Q: The target is an SAP domain-containing protein from a Euryarchaeota archaeon.

Target sequence: MSLASLLETHVKKDDLLKVNKGLGIQARGTKAELTKALLAVTDSSPTRTLTLFNKEVLQQICRKIGSSPTGTKEQLIKRIYSKELRPRK

Starting nanobody, numbered sequentially: QVQLVESGGGLVQPGGSLRLSCAASGSIFSNYPHGWYRQAPGKQRELVAHINSEGYTIYADSVKGRFTISRDNAKNTVYLQMNSLKPEDTAVYYCNERRFKDTYDDDSIGGVEDSWGQGTQVTVSS

Co-folded model of the target and the binder:
């Protein structure tokens, strides 16, 4: 799935708002609109973009996609990328 | 270090148009998001438009439909086309390149590094 779809589906609106505020963006609206704003001001790397979320949010994403929520932030990001974001084939 | 040089500012009548350019050097331009921010006297700097390396864009509500951000990777340049200019668009316009720290620590909010140009004045006379 795309990074945009992952964030819209598995990240709470309040957590998207917090990240946008830290990026200096005063976006408002739906999770889709907050995700669009976040992605417009970040690089194209899904794994680097995921570093903007704290470990607790990444653990929640892992639980929702059926991956282990244990380990370091780096391990969580790699699992999310491998399961949902890496291009097939 | 990245250097950002803005140009294209000036004095224009309401309803007029300007095209801002920002030439970047000292970085791999195509890898990073770029944007335009503005600051009017007595106000905080605000986002005008941003574009990421995939071409995904966002605009402030106050400029949607009037301003267009674009980039030319071959020229390492980001542009802001400003149409239907209003007196409230009067400000210093700053070019931005945003980078992310290559870290996996838990402090996600502190992970950005912004580079700024020196700014170009846009004045829309009433």
């Amino acid at each position: 799935m795309s990074l945009a779809s992952l964030l819209e589906t598995h990240v709470k609106k309040d957590d998207l708002l917090k990240v946008n505020k830290g990026l200096g963006i005063q976006a408002r609206g739906t999770k889709a609109e907050l995700t669009k704003a976040l992605l417009a001001v970040t690089d194209s790397s899904p794994t680097r973009t995921l570093t903007l979320f704290n470990k607790e949010v990444l653990q929640q994403i892992c639980r929702k996609i059926g991956s282990s929520p244990t380990g370091t932030k780096e391990q969580l990001i790699k699992r999310i990328y491998s399961k949902e974001l890496r291009p097939r084939k | 270090q990245v250097q950002l040089v803005e140009s294209g500012g000036g004095l224009v009548q309401p309803g007029g148009s300007l095209r801002l350019s920002c030439a970047a050097s000292g970085s791999i331009f195509s890898n990073y998001p770029h944007g335009w921010y503005r600051q009017a006297p007595g106000k905080q700097r605000e986002l005008v438009a941003h574009i990421n390396s995939e071409g995904y864009t966002i605009y402030a509500d106050s400029v949607k439909g009037r301003f267009t951000i674009s980039r030319d990777n071959a020229k390492n340049t980001v542009y802001l086309q400003m149409n239907s200019l209003k007196p409230e668009d009067t400000a210093v316009y700053y070019c931005n390149e945003r980078r992310f720290k290559d870290t996996y620590d838990d402090d996600s909010i502190g992970g950005v590094e912004d580079s700024w140009g020196q700014g170009t004045q846009v004045t829309v006379s009433s």

A: All structures and binding effects here are model predictions, with nothing measured at the bench.

Q: The first round pairs Asn52Asp with Tyr56Phe in the binder's CDR2. Both original residues contact target Ala40, Tyr56 leans on Leu39, and Asn52 hydrogen-bonds to the backbone of Leu39 and Ala40. What happens?

A: Predicted affinity falls sharply, and the model cannot place the binder reliably. Aspartate lacks asparagine's side-chain hydrogen-bond donor and may put a charge beside backbone oxygens, but the two replacements cannot be judged separately.

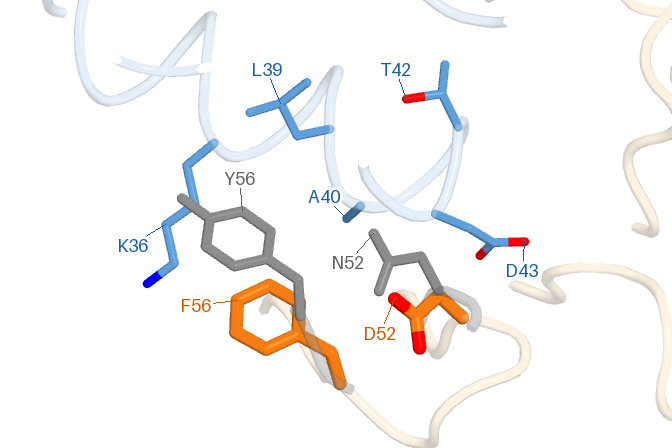
Asn52Asp and Tyr56Phe near target Leu39 and Ala40, with old side chains gray, new ones orange and target residues blue. Each close-up shows one of several predicted models, with close polar atoms joined by dashes; the discussion ignores those that don't recur across predictions.

Q: What about Ile51Asp with Tyr104Leu? Ile51 in CDR2 grazes target Ala40, while Tyr104 in CDR3 lies against Thr51, Glu74 and Ile77.

A: The pair is expected to hurt, and no dependable binding arrangement emerges. Charge at binder position 51 could disturb the fold, or leucine could cover the target less well than a ring. Either might be responsible.

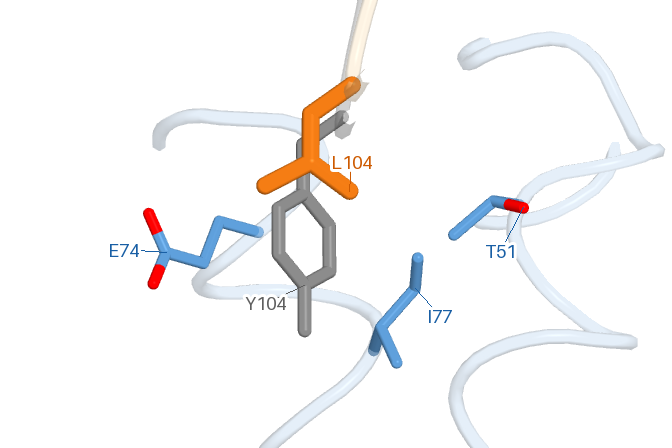
Tyr104Leu beside target Thr51, Glu74 and Ile77.

Q: Thr57 in CDR2 only brushes target Lys36 and Ala40. How does Thr57Pro fare?

A: It is predicted to be neutral and is not kept. Proline still skims Ala40, so this position seems peripheral.

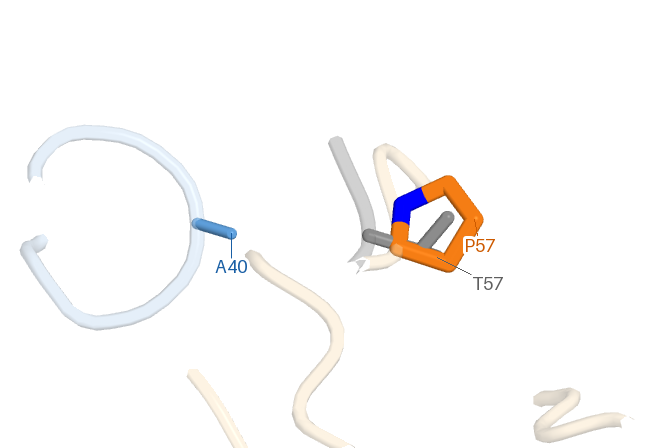
Thr57Pro near target Ala40.

Q: And Asn52Leu alone, replacing the residue that bonds to the target backbone at Leu39 and Ala40?

A: Computed binding goes down steeply, leaving the binder's placement uncertain. Leucine is similar in size, but its side chain cannot hydrogen-bond, which suggests that this spot needs the polar amide.

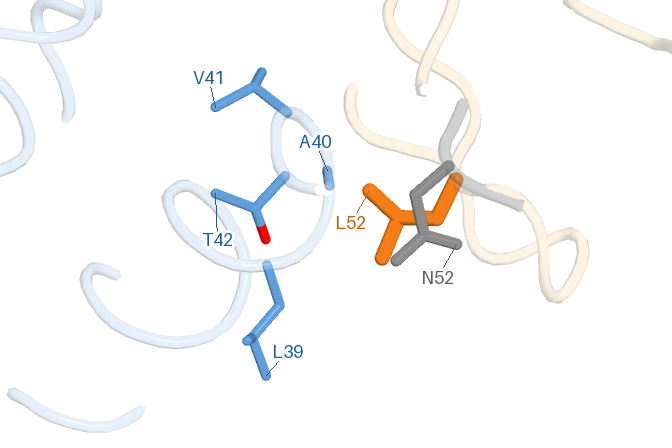
Asn52Leu overlaid on the earlier pose, by target Leu39, Ala40, Val41 and Thr42.

Q: Val112 in CDR3 just reaches target Leu23. What does Val112Phe do?

A: Predicted binding is improved, and this becomes the running best. The ring settles against Leu23, probably bridging a hydrophobic gap that valine leaves open. Elsewhere, binder Asn52 fits more closely against Leu39, and Ile58 meets target Ile25.

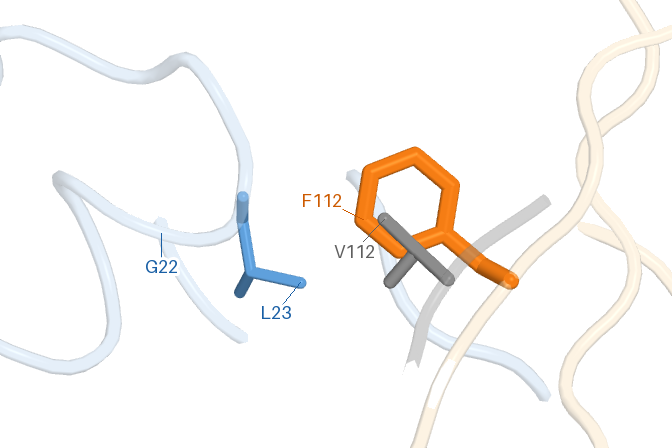
Val112Phe beside target Gly22 and Leu23.

Q: With Phe112 now resting on target Leu23, what comes of Phe112Ile?

A: It is predicted to be deleterious, so phenylalanine stays. Isoleucine still contacts Leu23, and binder Asp105 and Ser108 gain hydrogen bonds. However, Asp61 loses its salt bridge to target Arg28, Ile58 leaves Ile25, and Phe100 leaves Val41. The ring may help seat the binder as a whole.

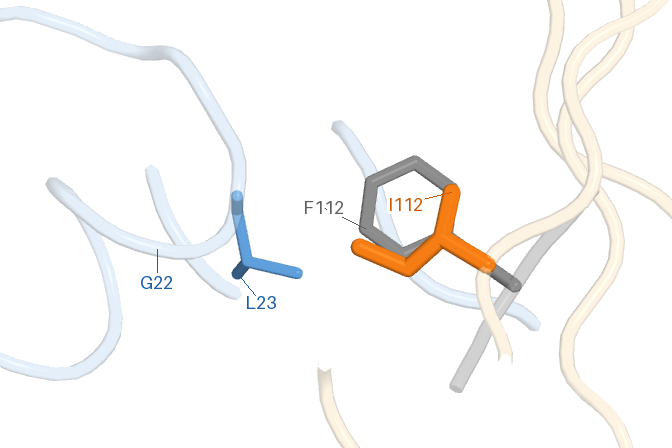
Phe112Ile next to target Gly22 and Leu23.

Q: Ile58 in CDR2 sits against target Ile25, Ala37 and Ala40. How about Ile58Val?

A: Computed binding goes up, making this the running best. Valine keeps Ala37 and Ala40 but gives up Ile25. A shorter side chain may fit this helix face more comfortably, though the contacts alone do not explain the gain.

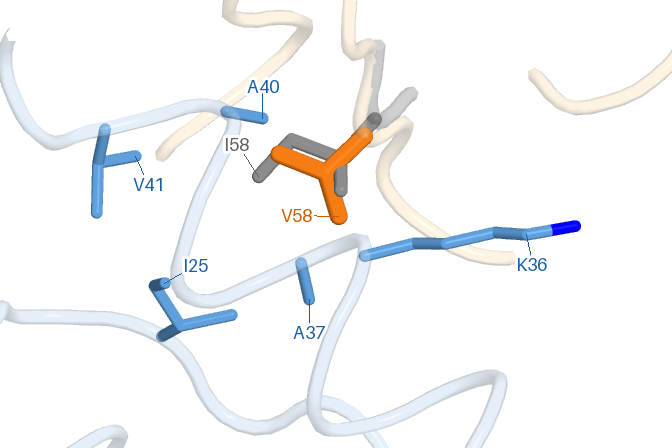
Ile58Val among target Ile25, Ala37 and Ala40.

Q: With Val58 in place, what does Phe112Ile do at the contact with target Leu23?

A: Predicted affinity falls here too, and the replacement is dropped. Leu23 remains in contact. Binder Asp105 gains a hydrogen bond to Lys73 and Ile109 meets Gly22, but Asp106 loses its salt bridge with Lys55 and its bond to the Lys73 backbone. Simply being hydrophobic seems insufficient at position 112.

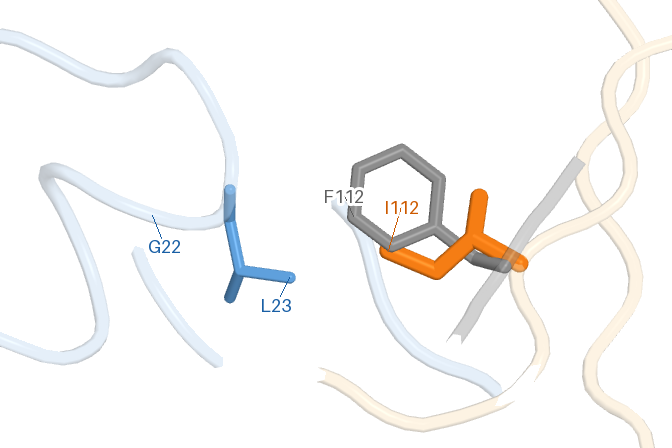
Phe112Ile alongside target Gly22 and Leu23.

Q: This round combines Phe100Leu and Asp102Pro in CDR3. Phe100 touches target Leu23, Val41, Thr42, Arg48 and Leu52, and Asp102 forms a salt bridge with Arg48. What is the result?

A: Together they are predicted to be beneficial, and both enter the running best. Leu100 nestles among Thr42, Asp43, Arg48 and Leu52, and its backbone hydrogen-bonds to Arg48. Pro102 lies against Arg48 and Thr51, while binder Arg98 gains contact with Val41. A closer fit may outweigh the lost salt bridge, but neither replacement can take the credit alone.

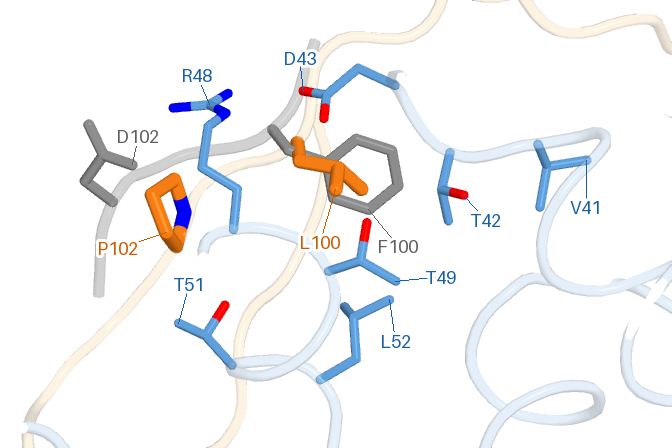
Phe100Leu and Asp102Pro near target Thr42, Asp43, Arg48, Thr51 and Leu52.

Q: What if Pro102, lying against target Arg48 and Thr51, undergoes Pro102Val?

A: Predicted binding is essentially unchanged, and proline stays. Valine touches the same residues, and binder Tyr56 picks up target Ala4. A compact nonpolar side chain appears sufficient, without proline's rigidity.

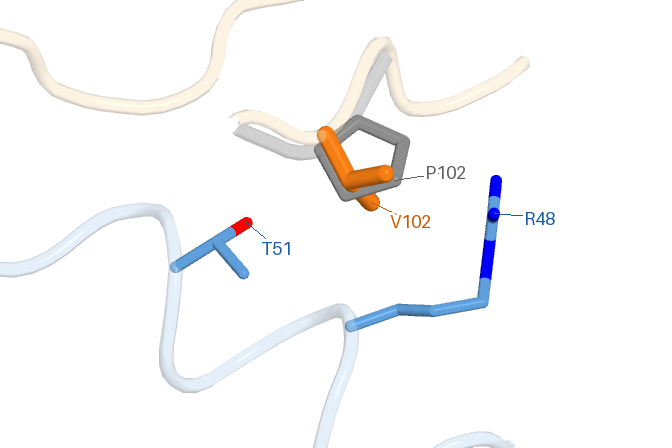
Pro102Val beside target Arg48 and Thr51.

Q: Binder Ile51 has only a glancing contact with target Ala40. Does Ile51Leu matter?

A: Computed binding holds about level, so it is not adopted. Leucine is just as marginal to the interface and presumably preserves the local hydrophobic packing.

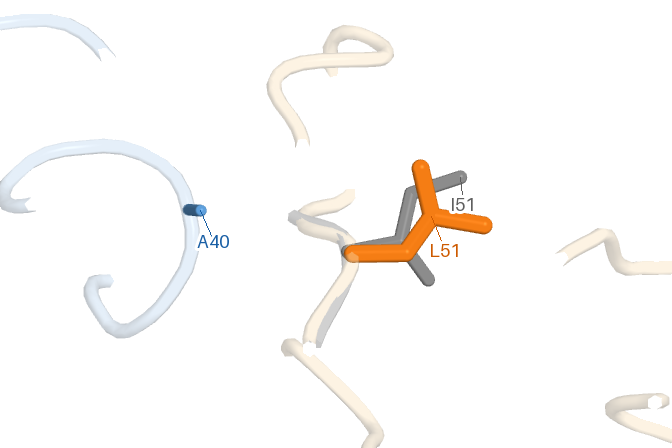
Ile51Leu near target Ala40.

Q: Leu100 sits among target Thr42, Asp43, Arg48 and Leu52. What follows from Leu100Lys?

A: This one is expected to hurt, and leucine is retained. Lysine keeps Arg48 and Leu52 and hydrogen-bonds to Thr51, but loses Thr42 and Asp43. Although CDR3 gains backbone hydrogen bonds further along, binder Arg98 lets go of Leu23 and Val41, and Glu54 leaves Ser44. A positive charge probably suits this partly hydrophobic site beside Arg48 poorly.

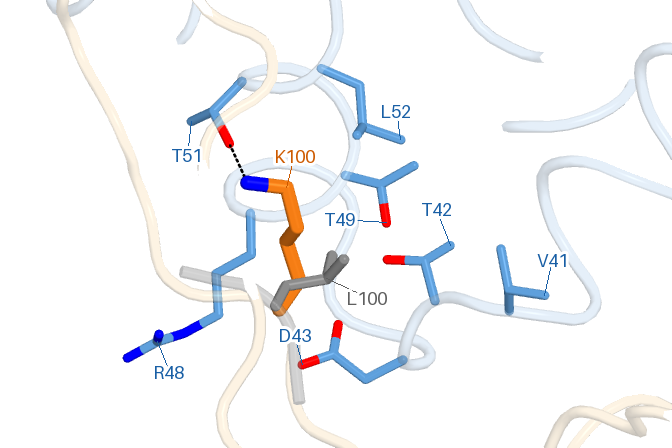
Leu100Lys amid target Thr42, Asp43, Arg48, Thr51 and Leu52.

Q: How does Asn52Trp do, where asparagine fits against target Leu39 and Ala40 and bonds to their backbone?

A: Predicted binding is greatly reduced, with no trustworthy model of the complex. The bulky ring probably cannot reproduce the amide's close approach to the backbone. Asn52 stays.

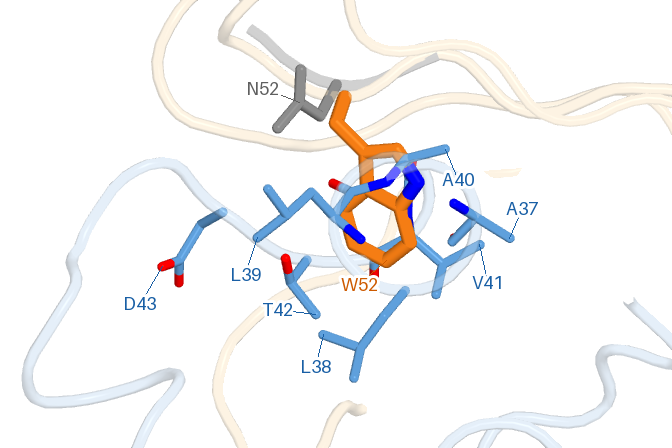
Asn52Trp overlaid on the earlier pose, near target Leu39, Ala40, Val41 and Thr42.

Q: Gly111 in CDR3 lightly brushes target Leu52. What about Gly111Tyr?

A: Predicted affinity falls, so glycine remains. Tyrosine finds no consistent partner on the target. Neighboring Phe112 gains Val41, Thr42 and Leu52, while Leu100 loses Thr42 and Asp43, and Arg98 loses its hydrogen bond to Leu23. Glycine may allow a loop shape that tyrosine disrupts.

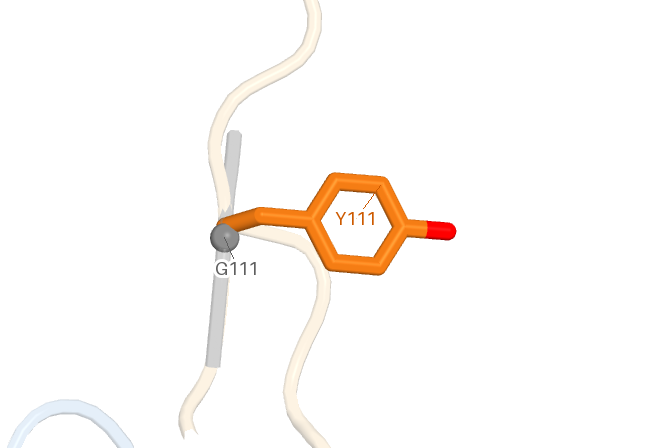
Gly111Tyr, with no target residue close enough to be drawn.

Q: In CDR1, Asn31 hardly reaches target Asp43. What is the effect of Asn31Ser?

A: The replacement is predicted to be neutral and is left out. Serine makes the same faint contact, consistent with a position at the rim.

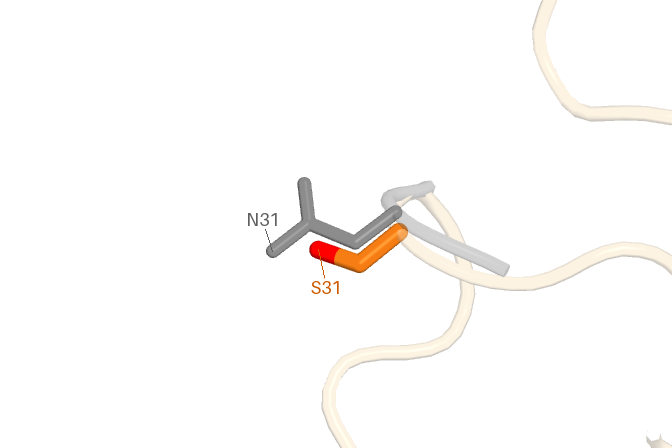
Asn31Ser, with no target residue near enough to show.

Q: Ile109 in CDR3 now rests against target Leu52 and Asn54. How does Ile109Glu compare?

A: Predicted affinity stays about the same, and isoleucine is kept. Glutamate touches the same residues, perhaps through its carbon chain while the charge faces solvent.

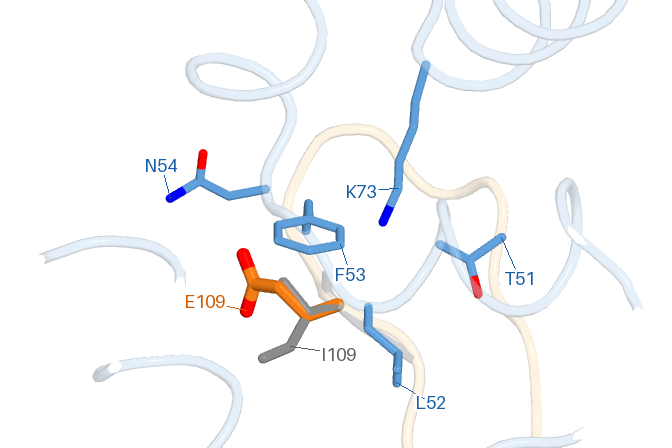
Ile109Glu beside target Leu52 and Asn54.

Q: What about Ser53Asp with Leu100Tyr? Ser53 in CDR2 skims target Ser44, and Leu100 contacts Thr42, Asp43, Arg48 and Leu52.

A: The pair is predicted to be strongly deleterious, and the binder's position becomes uncertain. Aspartate might be repelled by target Asp43, or tyrosine's hydroxyl might fit poorly, but their effects are entangled. Neither is carried forward.

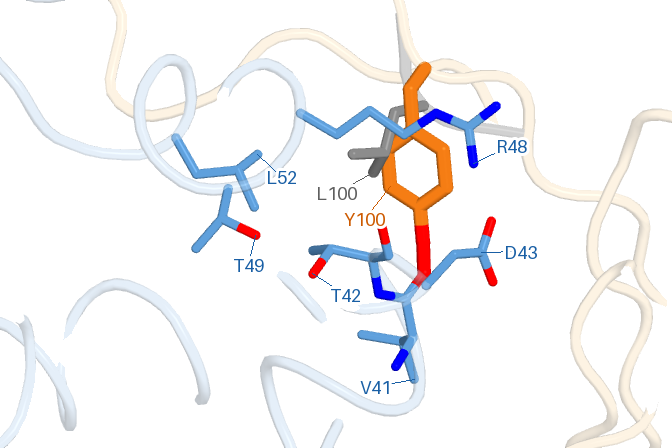
Leu100Tyr near target Thr42, Asp43, Arg48 and Leu52.

Q: Tyr56 in CDR2 lies across target Lys36, Leu39 and Ala40. What happens with Tyr56Trp?

A: Computed binding goes down, so tyrosine stays. Tryptophan keeps those partners and also reaches Ala4, so the contacts offer no clear explanation.

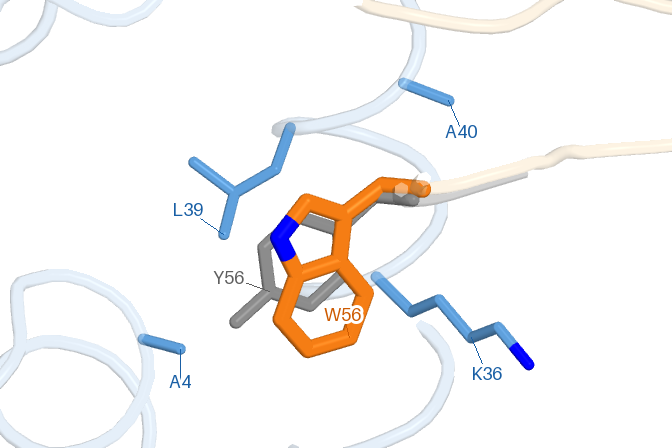
Tyr56Trp beside target Ala4, Lys36, Leu39 and Ala40.

Q: Which design is best overall?

A: The one carrying Ile58Val, Phe100Leu, Asp102Pro and Val112Phe. Its predicted binding is far better than that of the starting nanobody, and its interface is modelled with confidence.

Final sequence: QVQLVESGGGLVQPGGSLRLSCAASGSIFSNYPHGWYRQAPGKQRELVAHINSEGYTVYADSVKGRFTISRDNAKNTVYLQMNSLKPEDTAVYYCNERRLKPTYDDDSIGGFEDSWGQGTQVTVSS

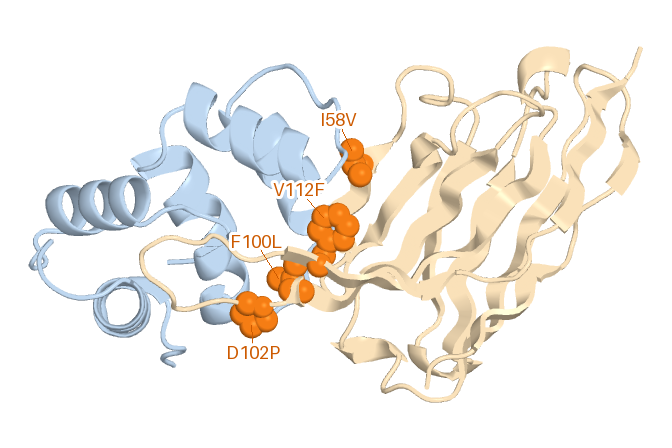
The final complex, with the target pale blue, the binder pale orange and side chains that differ from the start shown as orange spheres.

Q: What does this target want from a binder?

A: In CDR2, the predictions favor Asn52 bonding to the target backbone at Leu39 and Ala40, flanked by Tyr56 and a compact Val58 on the same helix. In CDR3, they favor an aromatic Phe112 against target Leu23, and Leu100 between Thr42 and Leu52 together with a small nonpolar residue at 102 against Arg48 and Thr51. Gly111 is best left alone.

The modelled interface also uses binder Pro33 and His50 at target Val41, Arg98 at Leu23, Tyr104 at Thr51, Glu74 and Ile77, and Asp106 at Lys55, though none was varied on its own. Binder positions 31, 51, 57 and 109 tolerate serine, leucine, proline and glutamate respectively, without predicted gain.

The predictions argue against leucine or tryptophan at binder position 52, tryptophan at 56, lysine at 100, tyrosine at 111 and isoleucine at 112. Aspartate at 51, 52 or 53 is suspect, but appears only in paired replacements.